Designing a minibinder against ribosomal protein L14

The target is 50S ribosomal protein L14 from Cafeteria roenbergensis.

Target sequence: MLQRGSVVEIVDNSGARVGKCICVLEGFFNKTAVVGSLIVLSIRGIRSGSRRVKAGQVSLAVIVRTKAWTKFKDGSQSRFQRNCAVLLTRKKQILGTKVFGPVSRQLRKKKYLRILLASGSNFF

Starting binder: HHELEEMAEAVLAFFKNVMPEKEYKKVEKAFEKSGAAEYAIRILYPAVEYVLNDDDEDSEYQKKSLAQFALELFELAKEIEKEHH

Predicted structure:
């Protein structure tokens, strides 16, 4: 269950490797994040030489994969080994230019089209 | 009934303790101008609680980074609230 305090892997080329979830921005009563959820995180690990981000920096992110099961309208389900997020600018645009690994088609409904494009159409 | 005011006071007390007085005054004025929207307070309060309980070696920078992000979180919270209409 992804919530405040959960560790997430950053799966873009922003320079960040790992973050820790500070809060979930989706809904007043929902403390758990699912695929497509907007969260605020603290960056915990960065690539050597990164200039875009710093350890301890607070940033927006969107969840693209979770360890928990995600159900789809056709009844299928998926889950992954790690919780994964992509960093966003404060205007909800991706910070990097590439997203690694598969992303959910559900992101289209949340208007995160640039994330879908940055993944090279590797969808689940 | 006045739970939201108590949460807002806690958020402002955090920023007052974390940042220089000049920076705090900027946040305080922005907080007053935004009308302390309920959704924005409900987002900021858990974030403040989280960083206060974190003992990581980067905790001081983390607190400062949250404080600098506060204004953008207010604006983002307003957008999210409108989308729920």
């Amino acid at each position: 269950m992804l919530q405040r305090g959960s560790v997430v892997e950053i799966v873009d080329n922003s320079g960040a490797r790992v973050g820790k979830c500070i809060c979930v921005l989706e809904g007043f009563f929902n403390k758990t994040a699912v695929v497509g959820s907007l969260i605020v995180l603290s960056i915990r690990g960065i690539r050597s030489g990164s200039r875009r981000v710093k350890a301890g920096q607070v940033s927006l992110a969107v969840i693209v994969r979770t360890k928990a099961w995600t159900k789809f309208k056709d009844g299928s389900q998926s889950r992954f080994q790690r919780n994964c997020a992509v960093l966003l600018t404060r205007k909800k645009q991706i910070l990097g230019t590439k997203v690694f690994g598969p992303v959910s088609r559900q992101l289209r409904k949340k208007k995160y089209l640039r994330i879908l494009l940055a993944s090279g159409s590797n969808f689940f | 009934h006045h739970e939201l005011e108590e949460m807002a006071e806690a958020v402002l007390a955090f920023f007052k303790n974390v940042m220089p007085e000049k920076e705090y005054k900027k946040v305080e004025k922005a907080f007053e101008k935004s009308g302390a929207a309920e959704y924005a307070i409900r987002i900021l309060y858990p974030a403040v609680e989280y960083v206060l309980n974190d003992d990581d070696e980067d905790s001081e920078y983390q607190k400062k980074s949250l404080a600098q992000f506060a204004l953008e979180l207010f604006e983002l919270a307003k957008e999210i609230e409108k989308e729920h209409h």

All structures and binding effects described here are predicted by computation, and none should be taken as an experimental result.

1. What happens when the binder takes the swaps D54R, D56M and L66F? Its loop residues Asp54 and Asp56 both form salt bridges with target Arg44, and Leu66 in helix 4 rests on target Val58. Predicted affinity falls sharply, and no reliable binding arrangement emerges. Removing both acids and bringing a positive charge near that arginine plausibly hurts, though the three swaps cannot be judged separately. The starting design remains the running best.

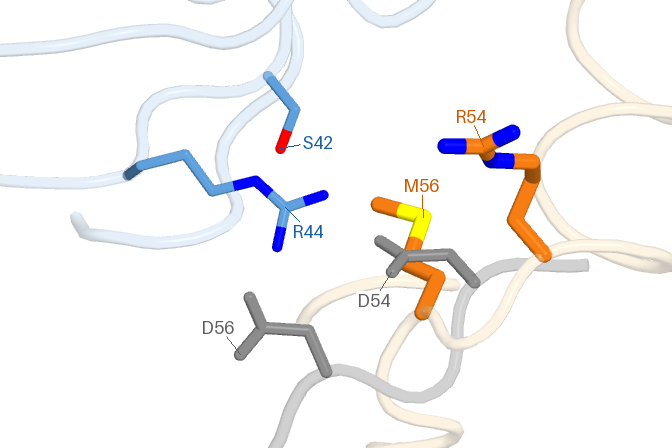
D56M and D54R near target Ser42 and Arg44, overlaid on the earlier pose, with old side chains gray, new ones orange and target residues blue. Only one of the repeated predictions is pictured each time, with dashes for its possible hydrogen bonds; the text goes by what most predictions agree on, which may be fewer bonds.

2. How does a candidate with Y39F, Q62R and L66K fare? Tyr39 in helix 3 hydrogen-bonds to the backbone of target Leu25 and Gly27, Gln62 in helix 4 hydrogen-bonds to target Ser42, and Leu66 meets target Val58. Predicted affinity falls steeply, leaving no dependable model of the complex. Two added positive charges may be unwelcome on a target surface rich in arginine and lysine.

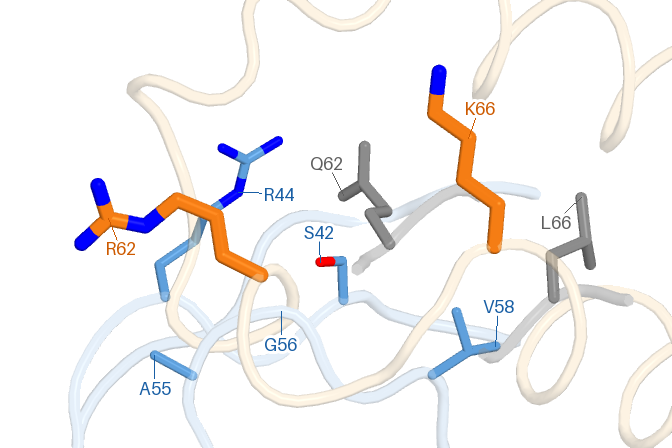
Q62R and L66K overlaid on the earlier pose, near target Ser42, Arg44 and Val58.

3. What follows from D56N, Q62N and L73A? Asp56 pairs with target Arg44, Gln62 bonds to target Ser42, and Leu73 in helix 4 only grazes target Val40. The fall in predicted affinity is large, and the binder cannot be placed with confidence. Losing a charge, shortening an amide and trimming a hydrophobic side chain may add up, even though the first two swaps look conservative.

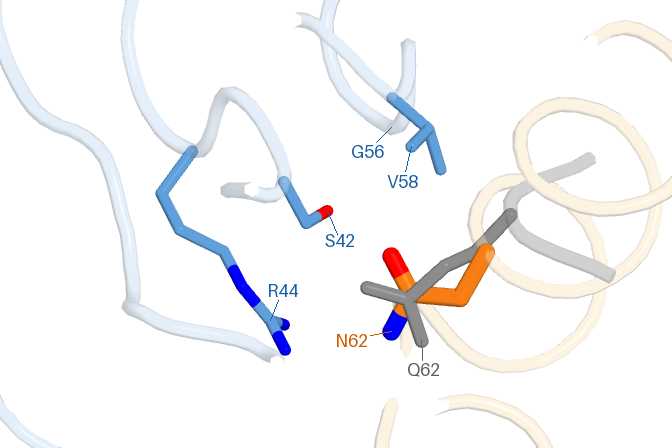
Q62N overlaid on the earlier pose, near target Ser42, Arg44 and Val58.

4. Where do Y39F, Y61Q and S65R lead? Tyr39 bonds to the backbone of target Leu25 and Gly27. In helix 4, Tyr61 lies against target Lys54, Gly56 and Gln57, while Ser65 touches target Gln57 and Val58 and hydrogen-bonds to the latter's backbone. Predicted affinity falls a long way, with no trustworthy pose. A serine so close to the target's backbone probably leaves little room for arginine. The starting design still stands.

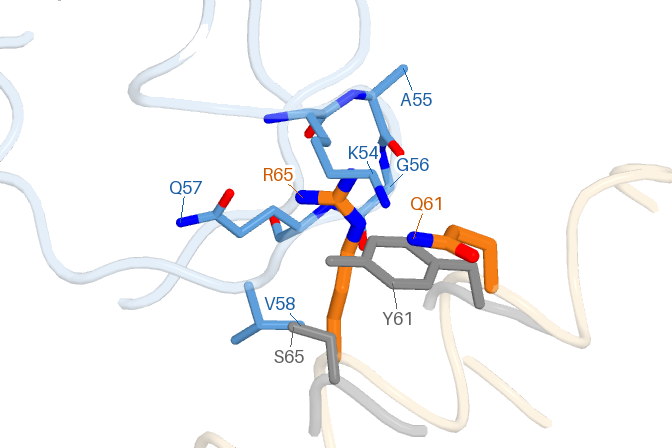
S65R and Y61Q overlaid on the earlier pose, beside target Lys54 through Val58.

5. What is the effect of D54E, Q62Y and S65W? The original residues all make polar contacts, with target Arg44, Ser42 and the Val58 backbone respectively. Predicted affinity falls heavily, and the bound position is uncertain. Glutamate preserves the charge at 54, so crowding by the two new rings is the readier explanation, though it is not tested alone.

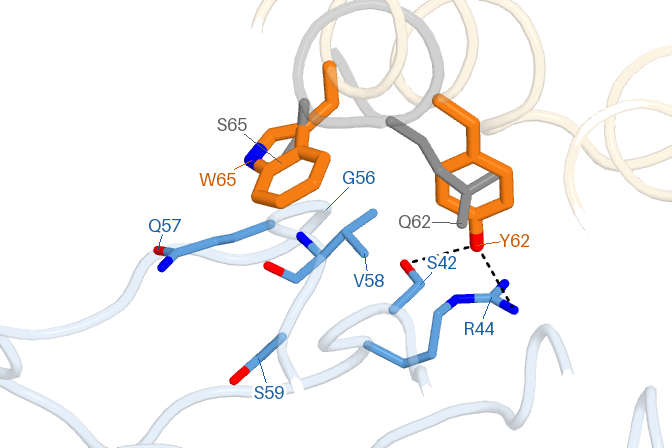
Q62Y and S65W with target Ser42, Arg44, Gln57 and Val58.

6. What do L4M, Y50F and D56F bring? Binder Leu4 in helix 1 has no regular contact with the target. Tyr50 in helix 3 rests on target Lys20 and Ile22 and hydrogen-bonds to target Arg44, the salt-bridge partner of Asp56. Predicted affinity rises, and this candidate becomes the running best. Phe50 now lies against target Arg4, Lys20 and Ile22, and Phe56 against target Arg44, Ala55 and Gly56. Met4 makes no lasting contact, and binder Asp58 leaves target Ala55. Arginine and lysine offer long hydrocarbon stems as well as charges, so packing by the two rings may outweigh the lost polar bonds.

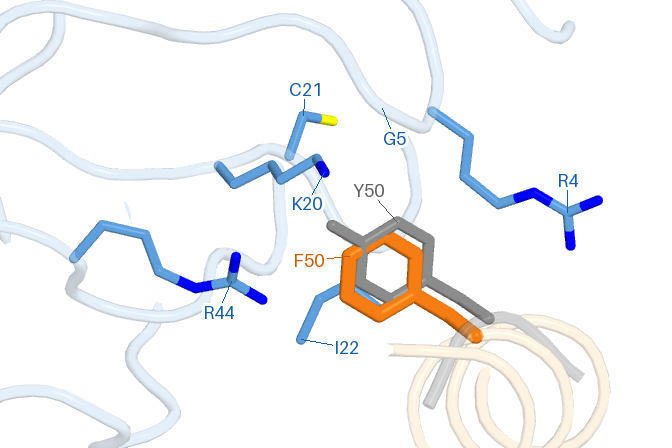
Y50F among target Arg4, Lys20, Ile22 and Arg44.

7. How does the running best respond to F50L, Y61K and E72Q? Phe50 covers target Arg4, Lys20 and Ile22, Tyr61 covers target Lys54, Gly56 and Gln57, and Glu72 in helix 4 leans on target Arg90 and forms a salt bridge with it. Predicted affinity falls sharply, and no convincing complex appears. Two rings disappear while the binder grows more positive, and either change could be responsible.

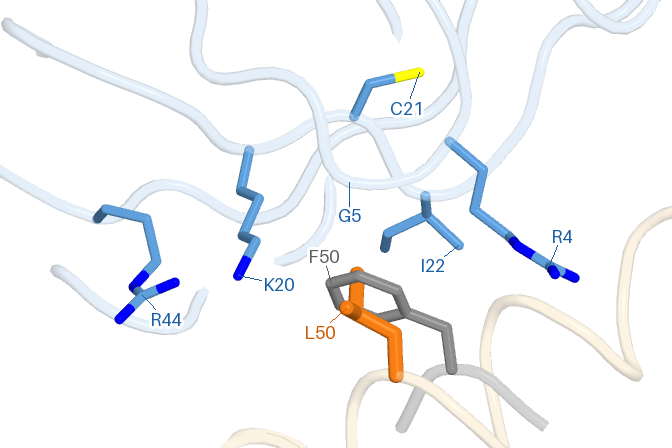
F50L among target Arg4, Lys20, Ile22 and Arg44.

8. What comes of I43S, A47E and I80T? In helix 3, Ile43 sits on target Leu25 and Ala47 brushes target Ile22, while Ile80 in helix 4 has no consistent target partner. There is a large fall in predicted affinity, with the pose unresolved. Polar groups at 43 and 47 probably suit this hydrophobic patch poorly, and the swaps could also disturb the binder's own core.

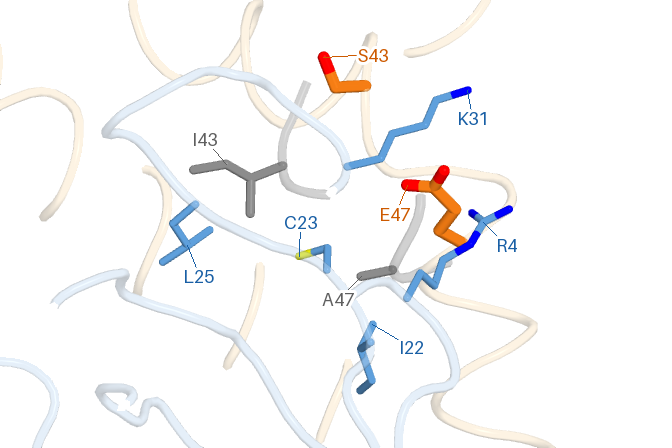
A47E and I43S overlaid on the earlier pose, near target Ile22, Cys23 and Leu25.

9. Which way do F56V, Y61S and H84K move the prediction? Phe56 packs against target Arg44, Ala55 and Gly56, Tyr61 against target Lys54, Gly56 and Gln57, and His84 at the end of helix 4 skims target Glu26. Predicted affinity falls. Val56 hardly reaches target Arg44, and Ser61 hardly reaches target Gly56. Lys84 gains a hydrogen bond to the backbone of target Gly27, apparently too little to repay the loss of two broad rings.

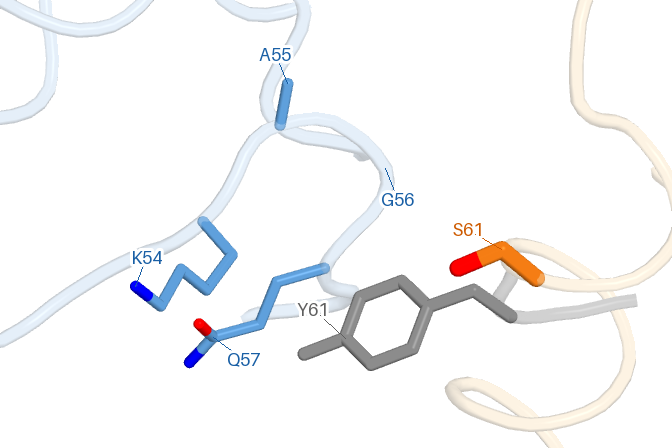
Y61S beside target Lys54, Ala55, Gly56 and Gln57.

10. What about Y39V, F50D and L66M? In the running best, Tyr39 only brushes target Leu25, Phe50 rests on target Arg4, Lys20 and Ile22, and Leu66 rests on target Val58. Predicted affinity falls far, and the binder finds no well-defined position. Aspartate complements the charges around position 50, but is likely too short and polar to cover the isoleucine. The other swaps may share the cost.

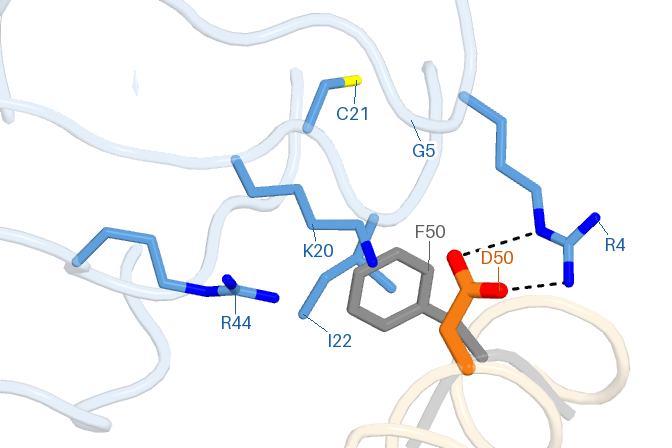
F50D among target Arg4, Lys20, Ile22 and Arg44.

11. How do Y39N, E72H and E83P play out? Tyr39 grazes target Leu25, Glu72 packs and pairs with target Arg90, and Glu83 in helix 4 sits near the like charge of target Glu26. Predicted affinity is about unchanged, so candidate 6 remains the running best. Asn39 and Pro83 make no stable contacts. His72 still leans on target Arg90 and hydrogen-bonds to its backbone, and the backbone of binder Pro46 gains a bond to target Arg4. The salt bridge at 72 thus seems replaceable, at least alongside these changes.

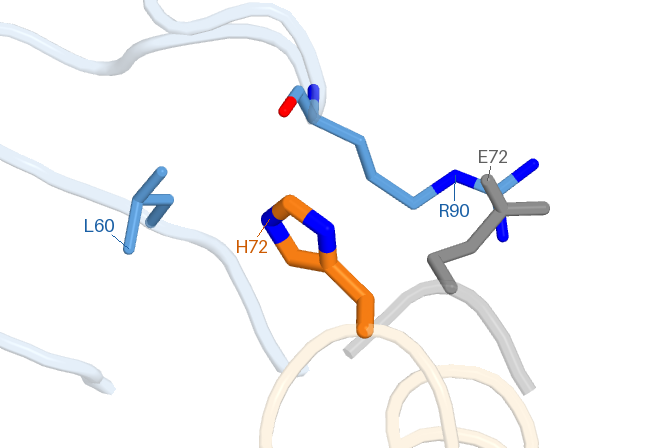
E72H with target Leu60 and Arg90.

12. What results from K25Q, P46E and E75D? Binder Lys25 in helix 2 and Glu75 in helix 4 have no regular target contacts, and Pro46 in helix 3 lightly touches target Arg4, Ile22 and Cys23. Predicted affinity rises sharply, making this the running best. Glu46 forms a salt bridge with target Lys31 and a backbone hydrogen bond to target Arg4. Binder Glu38 now meets target Phe28, and Tyr39 packs against target Gly27 and bonds to its backbone. Since Gln25 and Asp75 stay out of contact, P46E is the likeliest contributor, though it is not isolated. It adds a complementary charge and may relieve the strain proline puts on a helix.

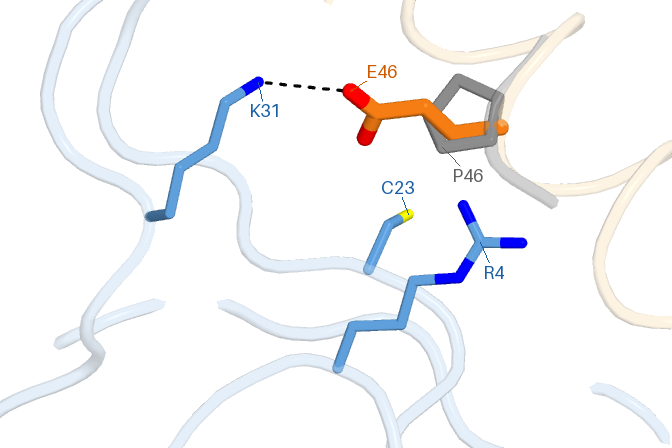
P46E with target Arg4, Cys23 and Lys31.

13. What do S65V, Q68E and L73F do to helix 4? Ser65 touches target Gln57 and Val58 and bonds to the Val58 backbone, Gln68 has a backbone hydrogen bond to target Arg90, and Leu73 now packs against target Leu25 and Val40. Predicted affinity falls steeply. The binder shifts, with Val65 touching only target Val58, Phe73 only target Val40, and Glu68 nothing consistently. Binder Phe56, Tyr61 and Gln62 each lose a contact too. Extra bulk at 65 and 73 may push the helix out of place, and valine has no hydroxyl to offer the target's backbone.

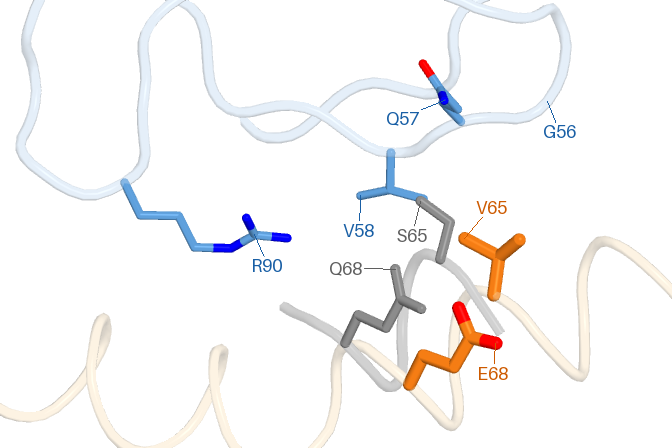
S65V and Q68E with target Gln57, Val58 and Arg90.

14. How does the combination F50L, D55N and F69M perform? Phe50 lies on target Arg4, Lys20 and Ile22, loop residue Asp55 has no fixed partner, and Phe69 in helix 4 lies on target Val40 and Arg90. Predicted affinity falls by a wide margin, without a credible pose. As in candidate 7, F50L comes with the loss of another ring, suggesting that hydrophobicity alone does not replace a flat aromatic face.

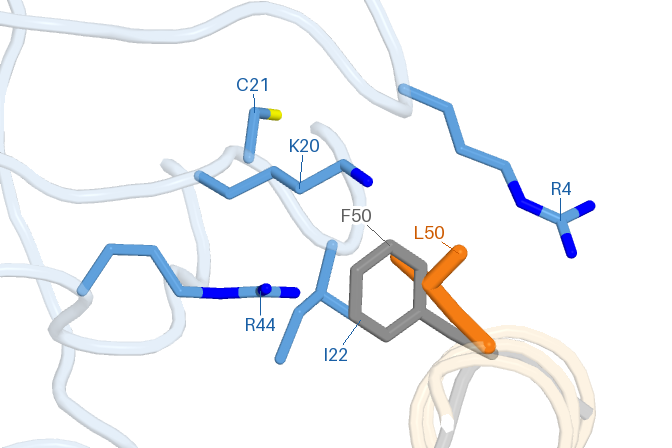
F50L near target Arg4, Lys20, Ile22 and Arg44.

15. What changes with D55V, Q68M and E79A? Asp55 has no lasting target contact, Gln68 makes its backbone bond to target Arg90, and Glu79 in helix 4 just reaches target Lys92. Predicted affinity holds roughly steady, and candidate 12 is kept. Val55 and Ala79 have no regular partners, Met68 grazes target Arg90, and binder Asp58 gains a salt bridge with target Lys54. These positions appear peripheral, although the new bridge could mask a small loss.

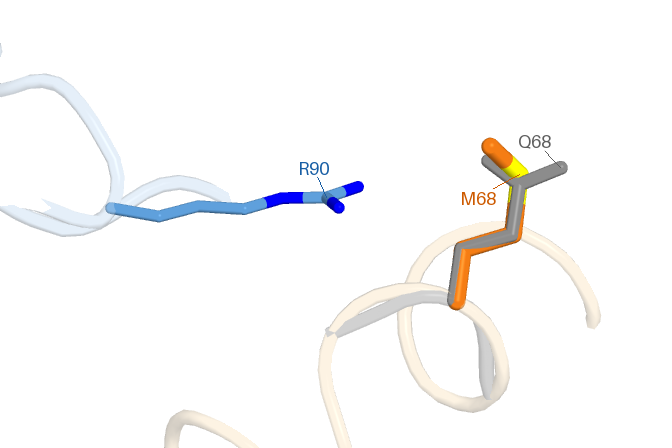
Q68M beside target Arg90.

16. How does the binder fare with Y39W, F50E and F56I? Tyr39 bonds to the backbone of target Gly27 and rests on that residue and Phe28. Phe50 covers target Arg4, Lys20 and Ile22, and Phe56 covers target Arg44, Ala55 and Gly56. Predicted affinity falls. Glu50 keeps some packing and forms salt bridges with target Arg4 and Lys20, while binder Asp55 and Asp58 gain bridges to target Arg44 and Lys54 respectively. However, Trp39 moves to target Leu25, Ile56 makes only glancing contacts, and binder Glu46 and Gln62 each lose a hydrogen bond. Exposed salt bridges compete with water, which may be why they fail to compensate.

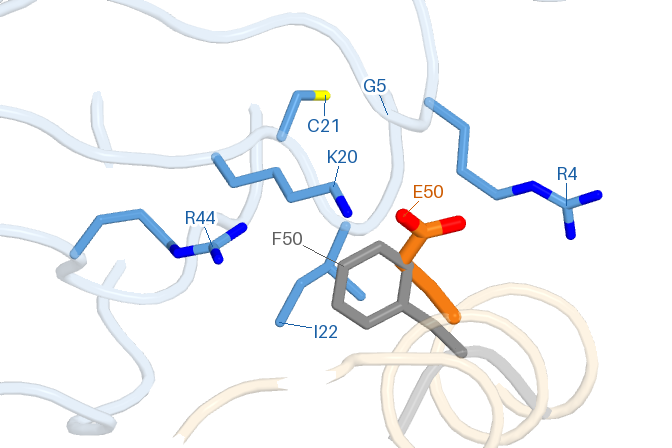
F50E among target Arg4, Lys20, Ile22 and Arg44.

17. What is the outcome of Y61Q, S65Q and F69L? Tyr61 rests on target Lys54, Gly56 and Gln57, Ser65 bonds to the backbone of target Val58, and Phe69 spans target Val40 and Arg90. The result is a fall in predicted affinity. Gln61 only skims the target, Gln65 touches target Gln57 and Val58 without the hydrogen bond, and Leu69 retains only target Arg90. Binder Leu66 also leaves target Val58, so helix 4 seems to fit more loosely overall.

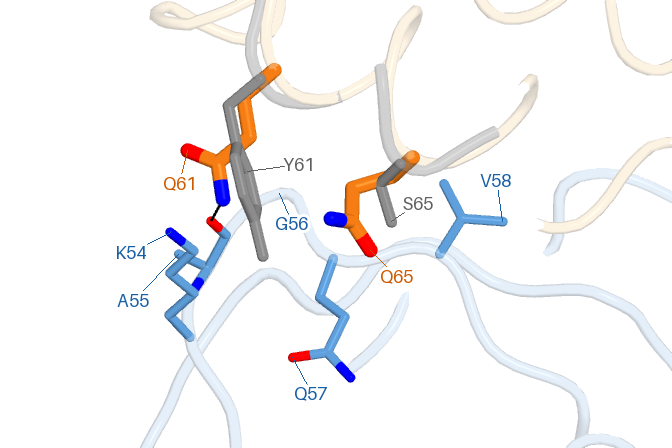
Y61Q and S65Q beside target Lys54 through Val58.

18. What happens with Y39F, Q62R and E81A? Tyr39 bonds to the backbone of target Gly27, Gln62 bonds to target Ser42 and Arg44 and touches target Gly56, and Glu81 in helix 4 leans on target Phe28. Predicted affinity falls here. Phe39 rests on target Gly27 and Phe28 but cannot hydrogen-bond, Arg62 keeps only target Gly56, and Ala81 loses contact. A new bond from binder His84 to the backbone of target Glu26 seems insufficient to offset these losses.

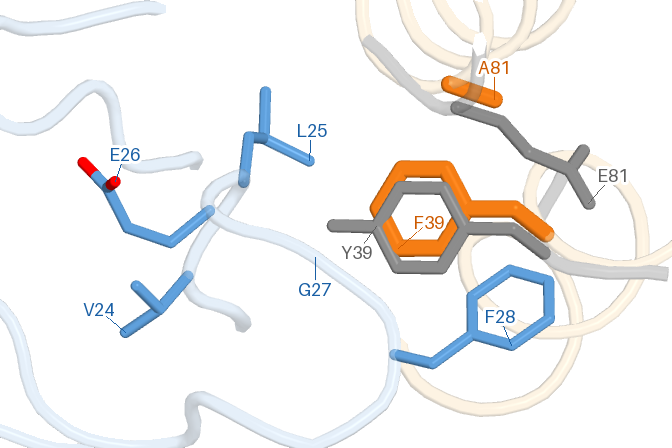
Y39F and E81A beside target Val24 through Phe28.

19. What if Y39F and Q62R are joined by L73V instead? Tyr39 and Gln62 start with the same contacts, and Leu73 packs against target Leu25 and Val40. Predicted affinity falls sharply. Val73 no longer reaches the target, Phe39 slides to target Phe29, and Arg62 again touches only target Gly56. Binder Glu46 trades target Lys31 for a salt bridge with Arg4, and Phe69 replaces Leu66 on target Val58. Comparison with candidate 18 suggests that, in this background, shortening Leu73 costs more than trimming Glu81.

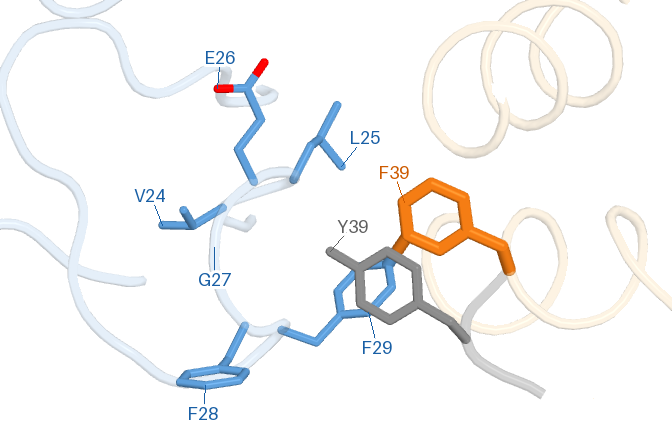
Y39F beside target Val24 through Phe29.

The best design overall is candidate 12, with a confidently modelled interface and predicted affinity far above the start. It carries L4M, Y50F and D56F from candidate 6, plus K25Q, P46E and E75D.

Final binder: HHEMEEMAEAVLAFFKNVMPEKEYQKVEKAFEKSGAAEYAIRILYEAVEFVLNDDFEDSEYQKKSLAQFALELFDLAKEIEKEHH

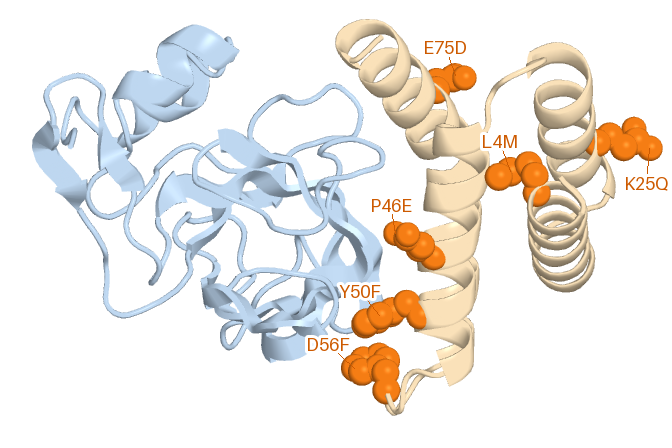
The final complex, with the target pale blue, the binder pale orange and side chains that differ from the start as orange spheres.

Because every candidate combines swaps, preferences at single positions are inferences. The predictions favor aromatic rings at binder positions 50, 56, 61 and 69: Phe50 on target Arg4, Lys20 and Ile22, Phe56 and Tyr61 around target Gly56, and Phe69 between target Val40 and Arg90. They also favor aliphatic side chains at Ile43, Leu66 and Leu73, against target Leu25, Val58 and Val40.

The favored polar contacts are a small Ser65 bonding to the backbone of target Val58, Gln62 reaching target Ser42 and Arg44, and the acids Glu46, Glu49 and Asp54 facing target Lys31, Arg4 and Arg44 respectively. Tyr39 bonds to the backbone of target Gly27 in the final design, though it seems dispensable when only loosely engaged. Positions 55, 68, 79 and 83 look more forgiving, and 72 can take histidine.

The predictions argue against enlarging Ser65, resizing Leu73, putting positive charges at 54, 61, 62 or 66, and giving up the four central rings, even in exchange for new salt bridges.